Our target is the enterobactin/ferric enterobactin esterase of Enterobacteriaceae, possibly just one domain of it. The site is mostly loops, with a little helix and strand, and the binder is an antibody Fv.

The target sequence is: MTALKVGSESWWQSKHGPEWQRLNDEMFEVTFWWRDPQGSEEYSTIKRVWVYITGVTDHHQNSQPQSMQRIAGTNVWQWKTQLNANWRGSYCFIPTERDDIFSVPSPDRLELREGWRKLLPRR

The starting heavy and light chains are: VH: QVQLQQPGAELVKPGTSMKLSCKASGYTFVDYFMHWVKQRPGQGLEWIGMIYPSSGFTKYNENFKSKATLTVDKSSSTAYMQFSSLTSEDSAVYYCVREALDEVAASYFLGYWGQGTTLTVSS VL: DIVLTQSPASLAVSLGQRATISCRASESVILSGVDRMHWYQQKPGQPPKLLIFRADALDSGIPVRFSGSGSRTDFTLTINPVEADDVATYYCHQNKRPPFTFGSGTKLEIK

Structure prediction before any mutation:
């Protein structure tokens, strides 16, 4: 069995949404993926992919802004977080060509681009 | 093996528009940028632009933005360059070129060249 | 735009001698620690053929008598010894940033 090249069409076809892994009775580690439509950092003008997710980047938690990280040399942006097994909420990603903190979108003024997301099930 | 098939020659009248084709085979078409390069008879090479087939993302040399439009047909693994309103200055050989990955440096270069289409614009 | 200035425009060299071709960039072509400078050979009626990528890396199947050197803005392609099959036009090319420009070319001939 040959490993798929990260970011190839075949690799993306193997992805079926966020991947979760149980850490214990209360917590999951969840891995999120975003496909850069402009390719790798060689050519892409996307500098950040800001993350919005209920309970982690919420302004009520006074969290620092978070961006996904590109897997170097690929069209793959990745972000990992821990979520409670009973987590309910929504998430979205905001790609931007700006690389400064002042371009971070306010959570209170954003419409979710991907619409409402199905909640992770209790496990 | 990577192959890029281009028609050998095209003869057209000034003021018309036309679309040059580049049929790709031997690799996963959407995984790599396709570039286009112009060469007038007895002259040097000019980069026209590039397209990322997976998303349709393009980047153009400013000198060609009003002249050429790059597109792809993913189902046929074919890249196209469409001209607007041809003039005699458009008479040239046009190459499609697939990028090649330098895995050591995690960077790209122009590695796989089609045989070129000789376009003659004549009244 | 990054301008690539090649010299000389043409060069006549005896068989078995050394040919040296220069390419100067209007700014550094280093991106992420890598020189984004490449050398191509083109014979009449053929597409360009890659010789050297990343300034000094020899492409597969290219004879070792071709070599590349230089960094940042000043680059050299060396052919030693020159053989009859080397009659062609040679281009440098940068892909640090768009537009990805070519040098004006150097035509190599045998004396």
């Amino acid at each position: 069995m040959t490993a798929l090249k990260v970011g190839s069409e075949s690799w993306w076809q193997s992805k079926h949404g966020p991947e979760w892994q149980r850490l214990n009775d209360e917590m999951f580690e969840v891995t999120f993926w975003w496909r850069d439509p402009q390719g790798s950092e060689e050519y892409s003008t996307i500098k950040r992919v800001w993350v919005y997710i209920t309970g982690v980047t919420d302004h009520h938690q006074n969290s620092q802004p978070q961006s996904m990280q590109r897997i170097a040399g690929t069209n793959v942006w990745q972000w990992k977080t821990q979520l409670n097994a009973n987590w309910r909420g929504s998430y979205c990603f905001i790609p931007t060509e700006r690389d400064d903190i002042f371009s971070v979108p306010s959570p209170d003024r954003l419409e979710l681009r991907e619409g409402w997301r199905k909640l992770l099930p209790r496990r | 093996q990577v192959q890029l098939q281009q028609p050998g020659a095209e003869l057209v009248k000034p003021g018309t528009s036309m679309k040059l084709s580049c049929k790709a085979s031997g690799y996963t078409f959407v995984d790599y940028f396709m570039h286009w390069v112009k060469q007038r008879p007895g002259q040097g090479l000019e980069w026209i632009g590039m397209i990322y087939p997976s998303s349709g993302f393009t980047k153009y040399n400013e000198n060609f933005k009003s002249k050429a439009t790059l597109t792809v047909d993913k189902s046929s693994s074919t890249a196209y360059m469409q001209f607007s309103s041809l003039t005699s200055e458009d008479s040239a050989v046009y190459y499609c070129v697939r990028e090649a990955l330098d895995e050591v440096a995690a960077s790209y270069f122009l590695g796989y060249w089609g045989q070129g289409t000789t376009l003659t614009v004549s009244s | 735009d990054i301008v690539l200035t090649q010299s000389p425009a043409s060069l006549a060299v005896s068989l078995g001698q050394r040919a040296t071709i220069s390419c100067r960039a209007s700014e550094s072509v280093i991106l992420s620690g890598v020189d984004r400078m490449h050398w191509y050979q083109q014979k009449p009626g053929q597409p360009p053929k890659l010789l050297i990528f990343r300034a000094d890396a020899l492409d597969s199947g290219i004879p070792v008598r071709f070599s590349g050197s230089g960094s940042r803005t000043d680059f050299t392609l060396t052919i030693n010894p020159v053989e009859a099959d080397d009659v062609a036009t040679y281009y440098c090319h940068q892909n640090k940033r768009p537009p990805f420009t070519f040098g004006s070319g150097t035509k190599l001939e045998i004396k």

Numbering runs sequentially along each chain. Antibody residues are labeled heavy or light, and all others belong to the target. Every structure here is modelled, and the effect of each mutation is inferred from how the predicted interface is rated, with nothing measured.

At the outset, heavy Val30 and Asp31 meet the target around Ser8 and Glu9. Heavy Tyr52, Ser55 and Phe57 cover the stretch from Pro37 to Gly39. Heavy Tyr108 and light Arg36 engage Glu42, while heavy Phe33, Met50 and Glu99 and light Phe100 surround Tyr43. Each trial builds on the best design so far, which we call the reference.

## Trial 1: heavy 31

Heavy Asp31Glu scores far below the reference. The aspartate rests against Ser8 and hydrogen-bonds to the backbone of Glu9; with glutamate, the complex has no reliable predicted pose. The charge is unchanged, so the extra length probably spoils a closely spaced backbone contact.

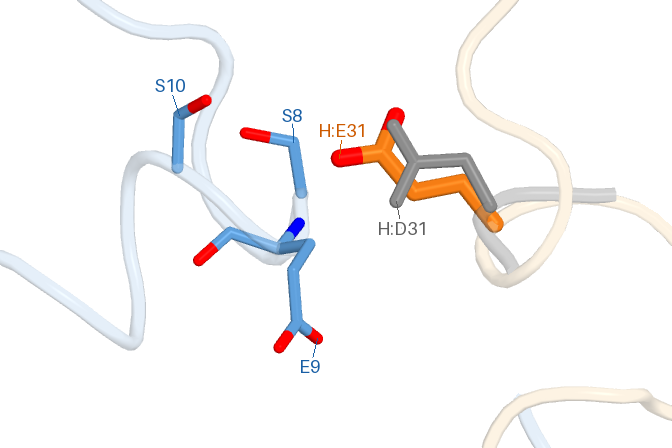
Heavy Asp31Glu overlaid on the reference pose near Ser8, Glu9 and Ser10, with the old side chain gray, the new one orange and target residues blue. Here and below, any dashes link polar atoms that lie close in one sampled model; the text counts only contacts that most of the models share.

## Trial 2: heavy 99

Heavy Glu99Asp outperforms the reference in silico. Aspartate keeps the hydrogen bond to Tyr43 and now packs against that residue too. Heavy His35 also reaches Tyr43, and heavy Phe33 gains Gln38 and Gly39. The shorter acid seems to let the target loop settle closer, and we carry it forward.

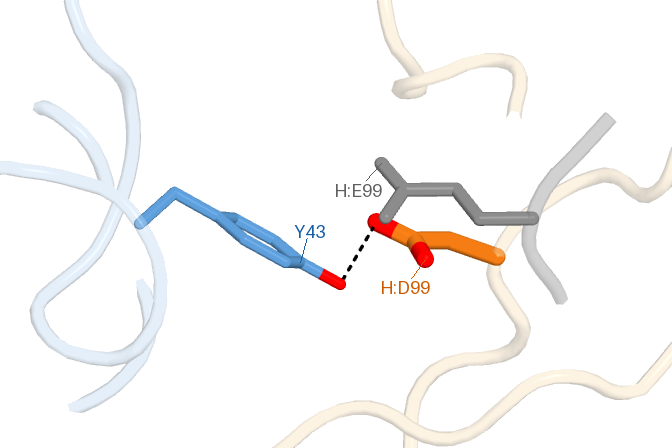
Heavy Glu99Asp beside Tyr43.

## Trial 3: heavy 57 and 108

Heavy Phe57Ser/Tyr108Ile ranks far worse. In the reference, heavy Phe57 lies against Gln38, while heavy Tyr108 touches Tyr43 and hydrogen-bonds to Glu42 through its own backbone and to the backbone of Gly73. Without these rings, the model cannot place the antibody with confidence. We cannot tell which loss matters more.

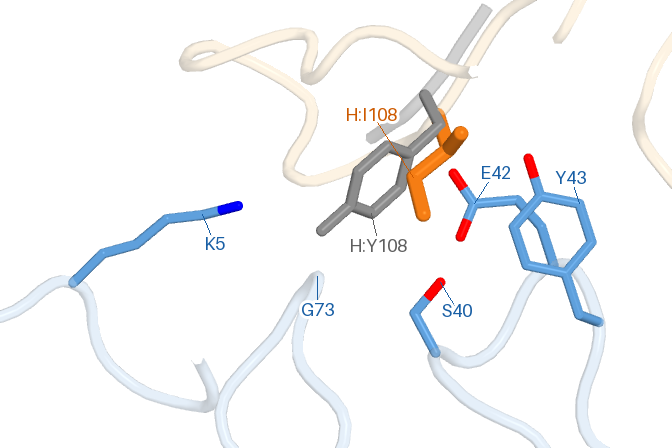
Heavy Tyr108Ile overlaid on the reference pose near Ser40, Glu42, Tyr43 and Gly73.

## Trial 4: heavy 107

Heavy Ser107Pro comes out behind in the prediction. Either residue only grazes Glu42, but contacts disappear elsewhere: heavy Phe33 with Gly39, heavy His35 with Tyr43, and heavy Ala106 with Ala72. Proline restricts the backbone, so it may reshape CDR-H3 and disturb its neighbors.

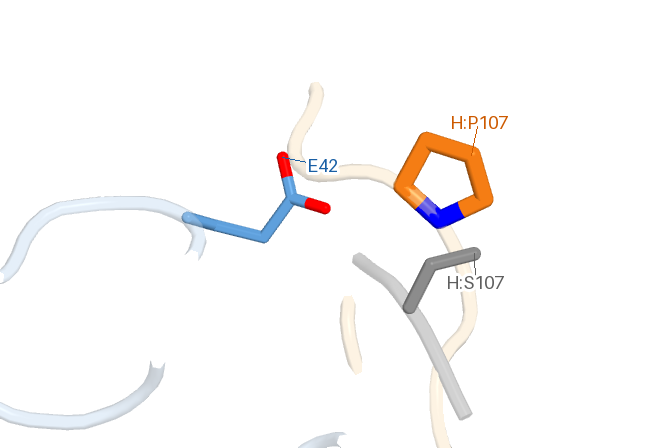
Heavy Ser107Pro beside Glu42.

## Trial 5: heavy 108

Heavy Tyr108Arg is computed to be favorable. Arginine preserves the hydrogen bonds to Glu42 and Gly73 and the packing on Tyr43, and adds packing against Glu42. A long, positive side chain plausibly suits this acidic loop, although no salt bridge from it appears. This becomes the reference.

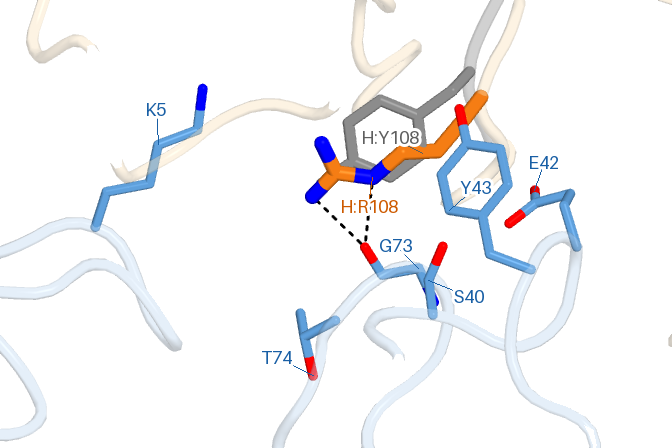
Heavy Tyr108Arg among Ser40, Glu42, Tyr43 and Gly73.

## Trial 6: heavy 33 and 108

Heavy Phe33His/Arg108Trp scores above the reference. Where phenylalanine packed on Gln38, Gly39 and Tyr43, histidine stays against Tyr43 and hydrogen-bonds to the Gln38 backbone. Tryptophan gives up arginine's contact with Tyr43, keeps those with Glu42 and Gly73, and adds a hydrogen bond to Ser40. Heavy His35 now hydrogen-bonds to Tyr43 as well.

Both new rings combine a flat surface with polar nitrogen, which likely suits a loop offering backbone and hydroxyl partners. The credit belongs to the pair, and we keep both.

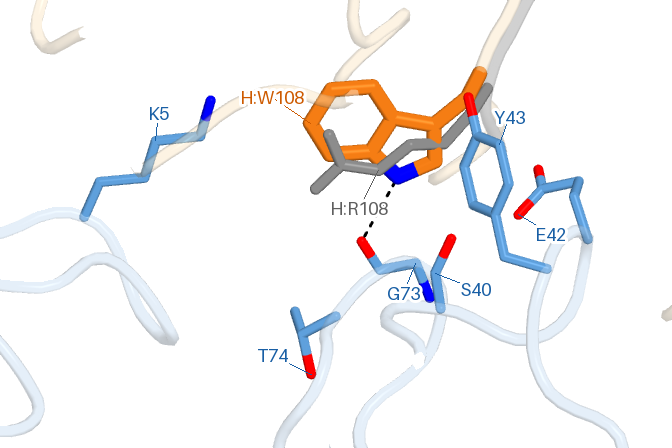
Heavy Arg108Trp among Ser40, Glu42, Tyr43 and Gly73.

## Trial 7: heavy 32

Heavy Tyr32Phe ranks about level with the reference. Removing the hydroxyl removes a hydrogen bond to Lys5 and leaves the ring without a steady partner. Meanwhile, heavy Glu103 forms a salt bridge with that lysine, which may compensate. The tyrosine stays.

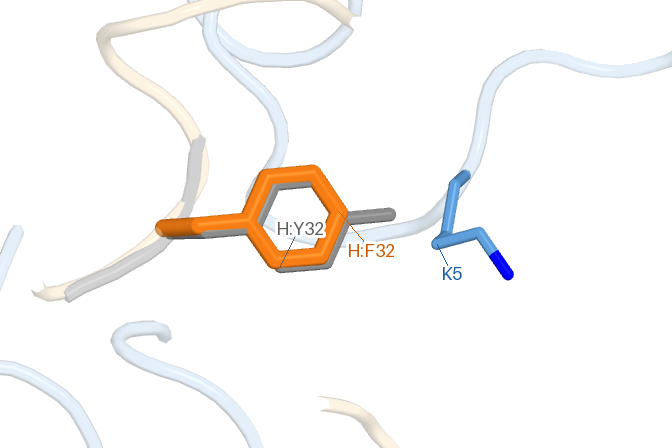
Heavy Tyr32Phe beside Lys5.

## Trial 8: heavy 57 and 108

Heavy Phe57Gln/Trp108Tyr underperforms by a wide margin in silico. Glutamine contacts Pro37 instead of Gln38. Tyrosine packs along Ser40, Glu42 and Tyr43 and keeps the backbone bond to Glu42, but lacks tryptophan's hydrogen bonds to Ser40 and Gly73. Heavy His35 loses its hydrogen bond to Tyr43, and light Arg36 its packing on Glu42. The thinner polar network may explain the drop, though either mutation could be responsible.

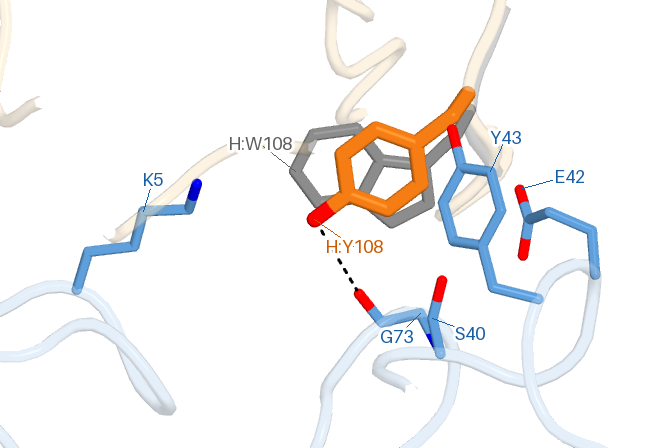
Heavy Trp108Tyr among Ser40, Glu42, Tyr43 and Gly73.

## Trial 9: heavy 52

Heavy Tyr52Trp is computed to be strongly unfavorable. Tyrosine lies across Pro37, Gln38 and Gly39 and hydrogen-bonds to Asn75. Tryptophan retains only Gln38 and Gly39. Apparently a larger ring cannot replace tyrosine's shape and well-placed hydroxyl.

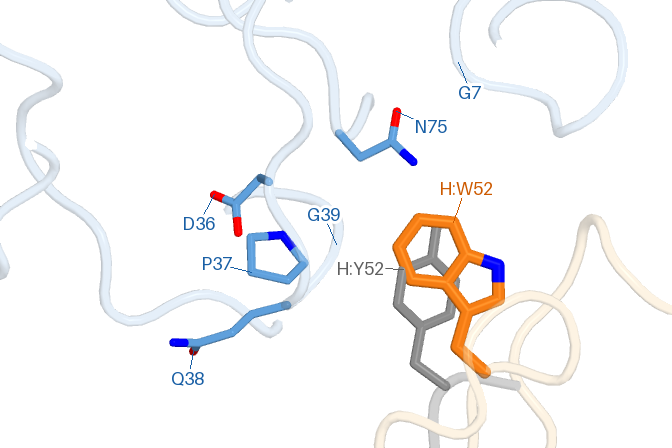
Heavy Tyr52Trp near Pro37, Gln38, Gly39 and Asn75.

## Trial 10: heavy 57 and light 100

Heavy Phe57Pro/light Phe100Leu comes out far behind in the prediction. Proline touches Pro37 in place of Gln38, and leucine fails to hold the contact that light Phe100 made with Tyr43. The hydrogen bond from heavy His35 to Tyr43 also goes. Heavy Lys59 gains a hydrogen bond to Gln38 and light Pro98 meets Tyr43, but these seem poor substitutes. The two mutations cannot be judged separately.

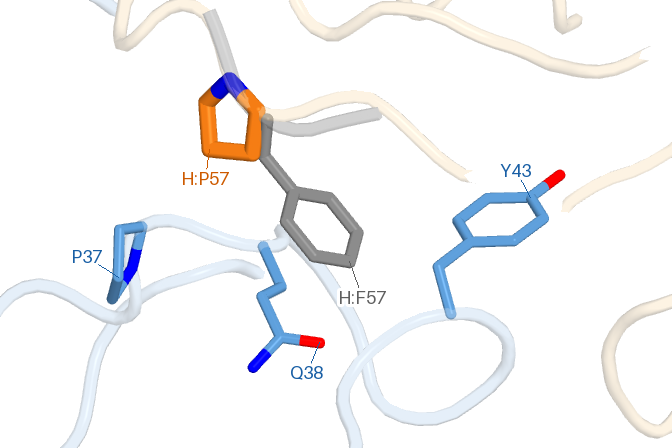
Heavy Phe57Pro near Pro37, Gln38 and Tyr43.

## Trial 11: heavy 52 and 101

Heavy Tyr52His/Leu101Phe ranks much worse. Histidine only brushes the residues that tyrosine engaged, from Pro37 to Gly39 and at Asn75. Phenylalanine packs on Gly73, which leucine hardly reached. Given trial 9, losing the tyrosine is the likelier cause, although this pair does not isolate it.

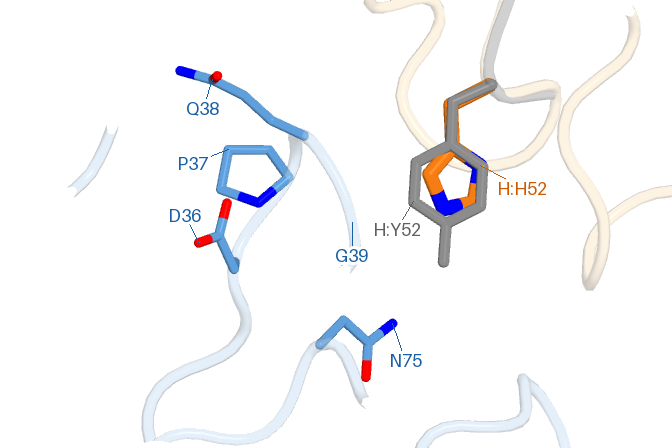
Heavy Tyr52His near Pro37, Gln38, Gly39 and Asn75.

## Trial 12: heavy 57

Heavy Phe57Ile scores about the same as the reference. Isoleucine maintains the packing on Gln38 and adds Pro37, while heavy Lys59 gains hydrogen bonds to Gln38 and the Tyr43 backbone. So an aromatic ring appears optional here, provided a hydrophobic side chain covers Gln38. The added contacts bring no clear gain, and phenylalanine stays.

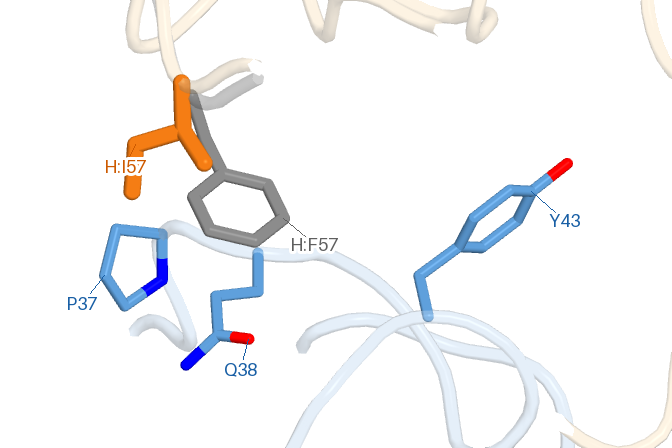
Heavy Phe57Ile near Pro37, Gln38 and Tyr43.

## Trial 13: heavy 33 and 108

Heavy His33Arg/Trp108Arg falls far below the reference. Heavy Arg33 still touches Tyr43 but loses the bond to the Gln38 backbone. Heavy Arg108 keeps Glu42 and Gly73 but loses the bond to Ser40. Heavy Asp99 stops packing on Tyr43, while heavy Ala106 gains a backbone hydrogen bond with Gly73.

Recall that heavy Arg108 also featured in trial 5, alongside heavy Phe33. That casts suspicion on heavy Arg33, perhaps too long for the space beside Tyr43, though giving up tryptophan may contribute.

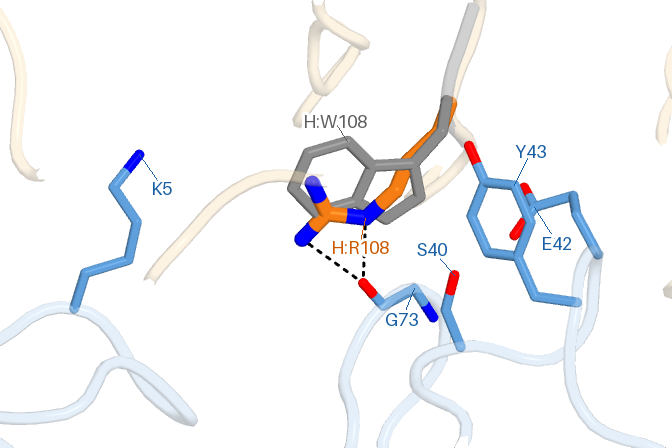
Heavy Trp108Arg among Ser40, Glu42, Tyr43 and Gly73.

## Trial 14: heavy 52

Heavy Tyr52Thr underperforms in silico. Threonine scarcely reaches Pro37 and Gln38, and the contacts with Gly39 and Asn75 vanish. So do the hydrogen bonds from heavy His33 to Gln38 and heavy His35 to Tyr43. With larger and smaller replacements both ranking worse, tyrosine's particular fit seems to matter.

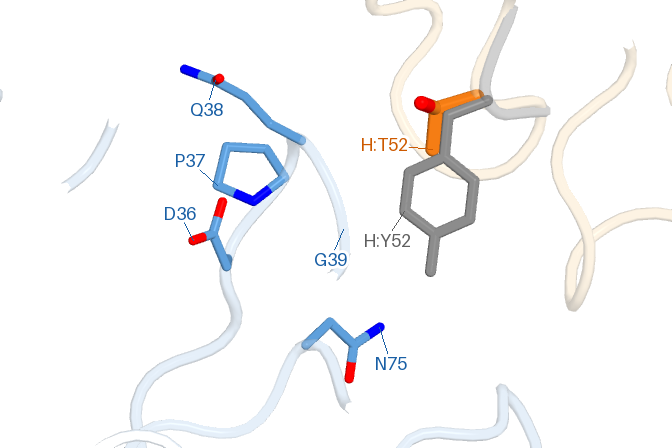
Heavy Tyr52Thr near Pro37, Gln38, Gly39 and Asn75.

## Trial 15: heavy 57 and 99

Heavy Phe57Lys/Asp99Tyr is computed to be highly unfavorable. The pair replaces the ring against Gln38 and the small acid bonded to Tyr43, and no dependable pose emerges. A bulky tyrosine could crowd a spot where aspartate did better than glutamate, but the lysine may share the blame.

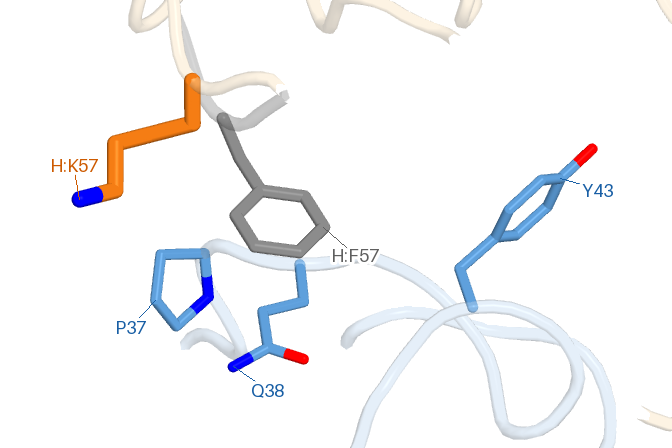
Heavy Phe57Lys overlaid on the reference pose near Pro37, Gln38 and Tyr43.

## Trial 16: heavy 107 and light 95

Heavy Ser107His/light Asn95Lys comes out roughly even in the prediction. Histidine, like serine, only skims Glu42. Light Asn95 also made little contact, whereas lysine packs against Tyr43 and hydrogen-bonds to it. Light Arg36 loses its packing on Glu42, so gain and loss may cancel. Neither mutation is kept.

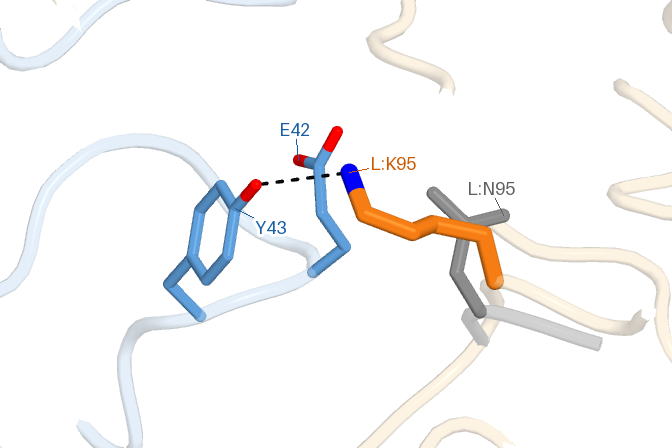
Light Asn95Lys beside Glu42 and Tyr43.

## What this target wants

The best design overall comes from trial 6 and carries heavy Phe33His/Glu99Asp/Tyr108Trp. It ranks far better than the start, with a confidently predicted interface.

Its sequences are: VH: QVQLQQPGAELVKPGTSMKLSCKASGYTFVDYHMHWVKQRPGQGLEWIGMIYPSSGFTKYNENFKSKATLTVDKSSSTAYMQFSSLTSEDSAVYYCVRDALDEVAASWFLGYWGQGTTLTVSS VL: DIVLTQSPASLAVSLGQRATISCRASESVILSGVDRMHWYQQKPGQPPKLLIFRADALDSGIPVRFSGSGSRTDFTLTINPVEADDVATYYCHQNKRPPFTFGSGTKLEIK

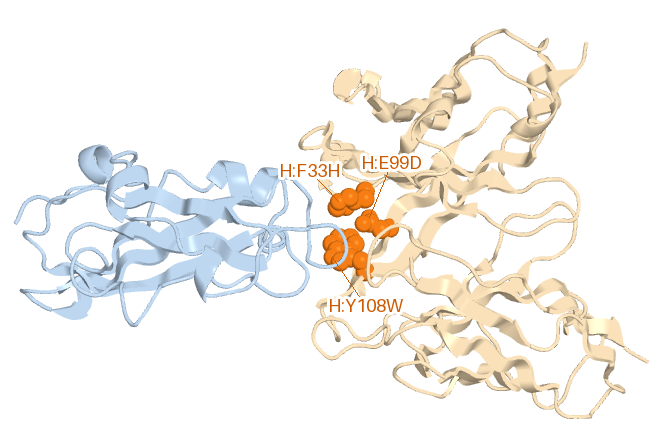
The final complex, with the target pale blue, the binder pale orange and side chains that differ from the start as orange spheres.

The predictions favor enclosing Tyr43 with rings and short polar side chains: aspartate at heavy 99 and histidine at heavy 33, supported by heavy His35, heavy Met50 and light Phe100. At heavy 108 they favor a large side chain that can donate hydrogen bonds, with tryptophan, tested together with heavy His33, linking Ser40, Glu42 and Gly73. Light Arg36 supplies the salt bridge to Glu42.

Along Pro37 to Gly39, they favor tyrosine at heavy 52, reaching Asn75, and a hydrophobic residue at heavy 57, either phenylalanine or isoleucine. Near Ser8 and Glu9, they favor the short aspartate at heavy 31. The hydroxyl of heavy Tyr32 appears dispensable.

The predictions argue against lengthening the acids at heavy 31 and 99, replacing heavy Tyr52, or putting proline at heavy 107. Polar residues or proline at heavy 57, arginine at heavy 33 and tyrosine at heavy 99 also look risky, though each was tried only in a pair. Above all, they favor side chains sized to pack against the loop from Pro37 to Tyr43 while meeting its hydrogen-bonding groups.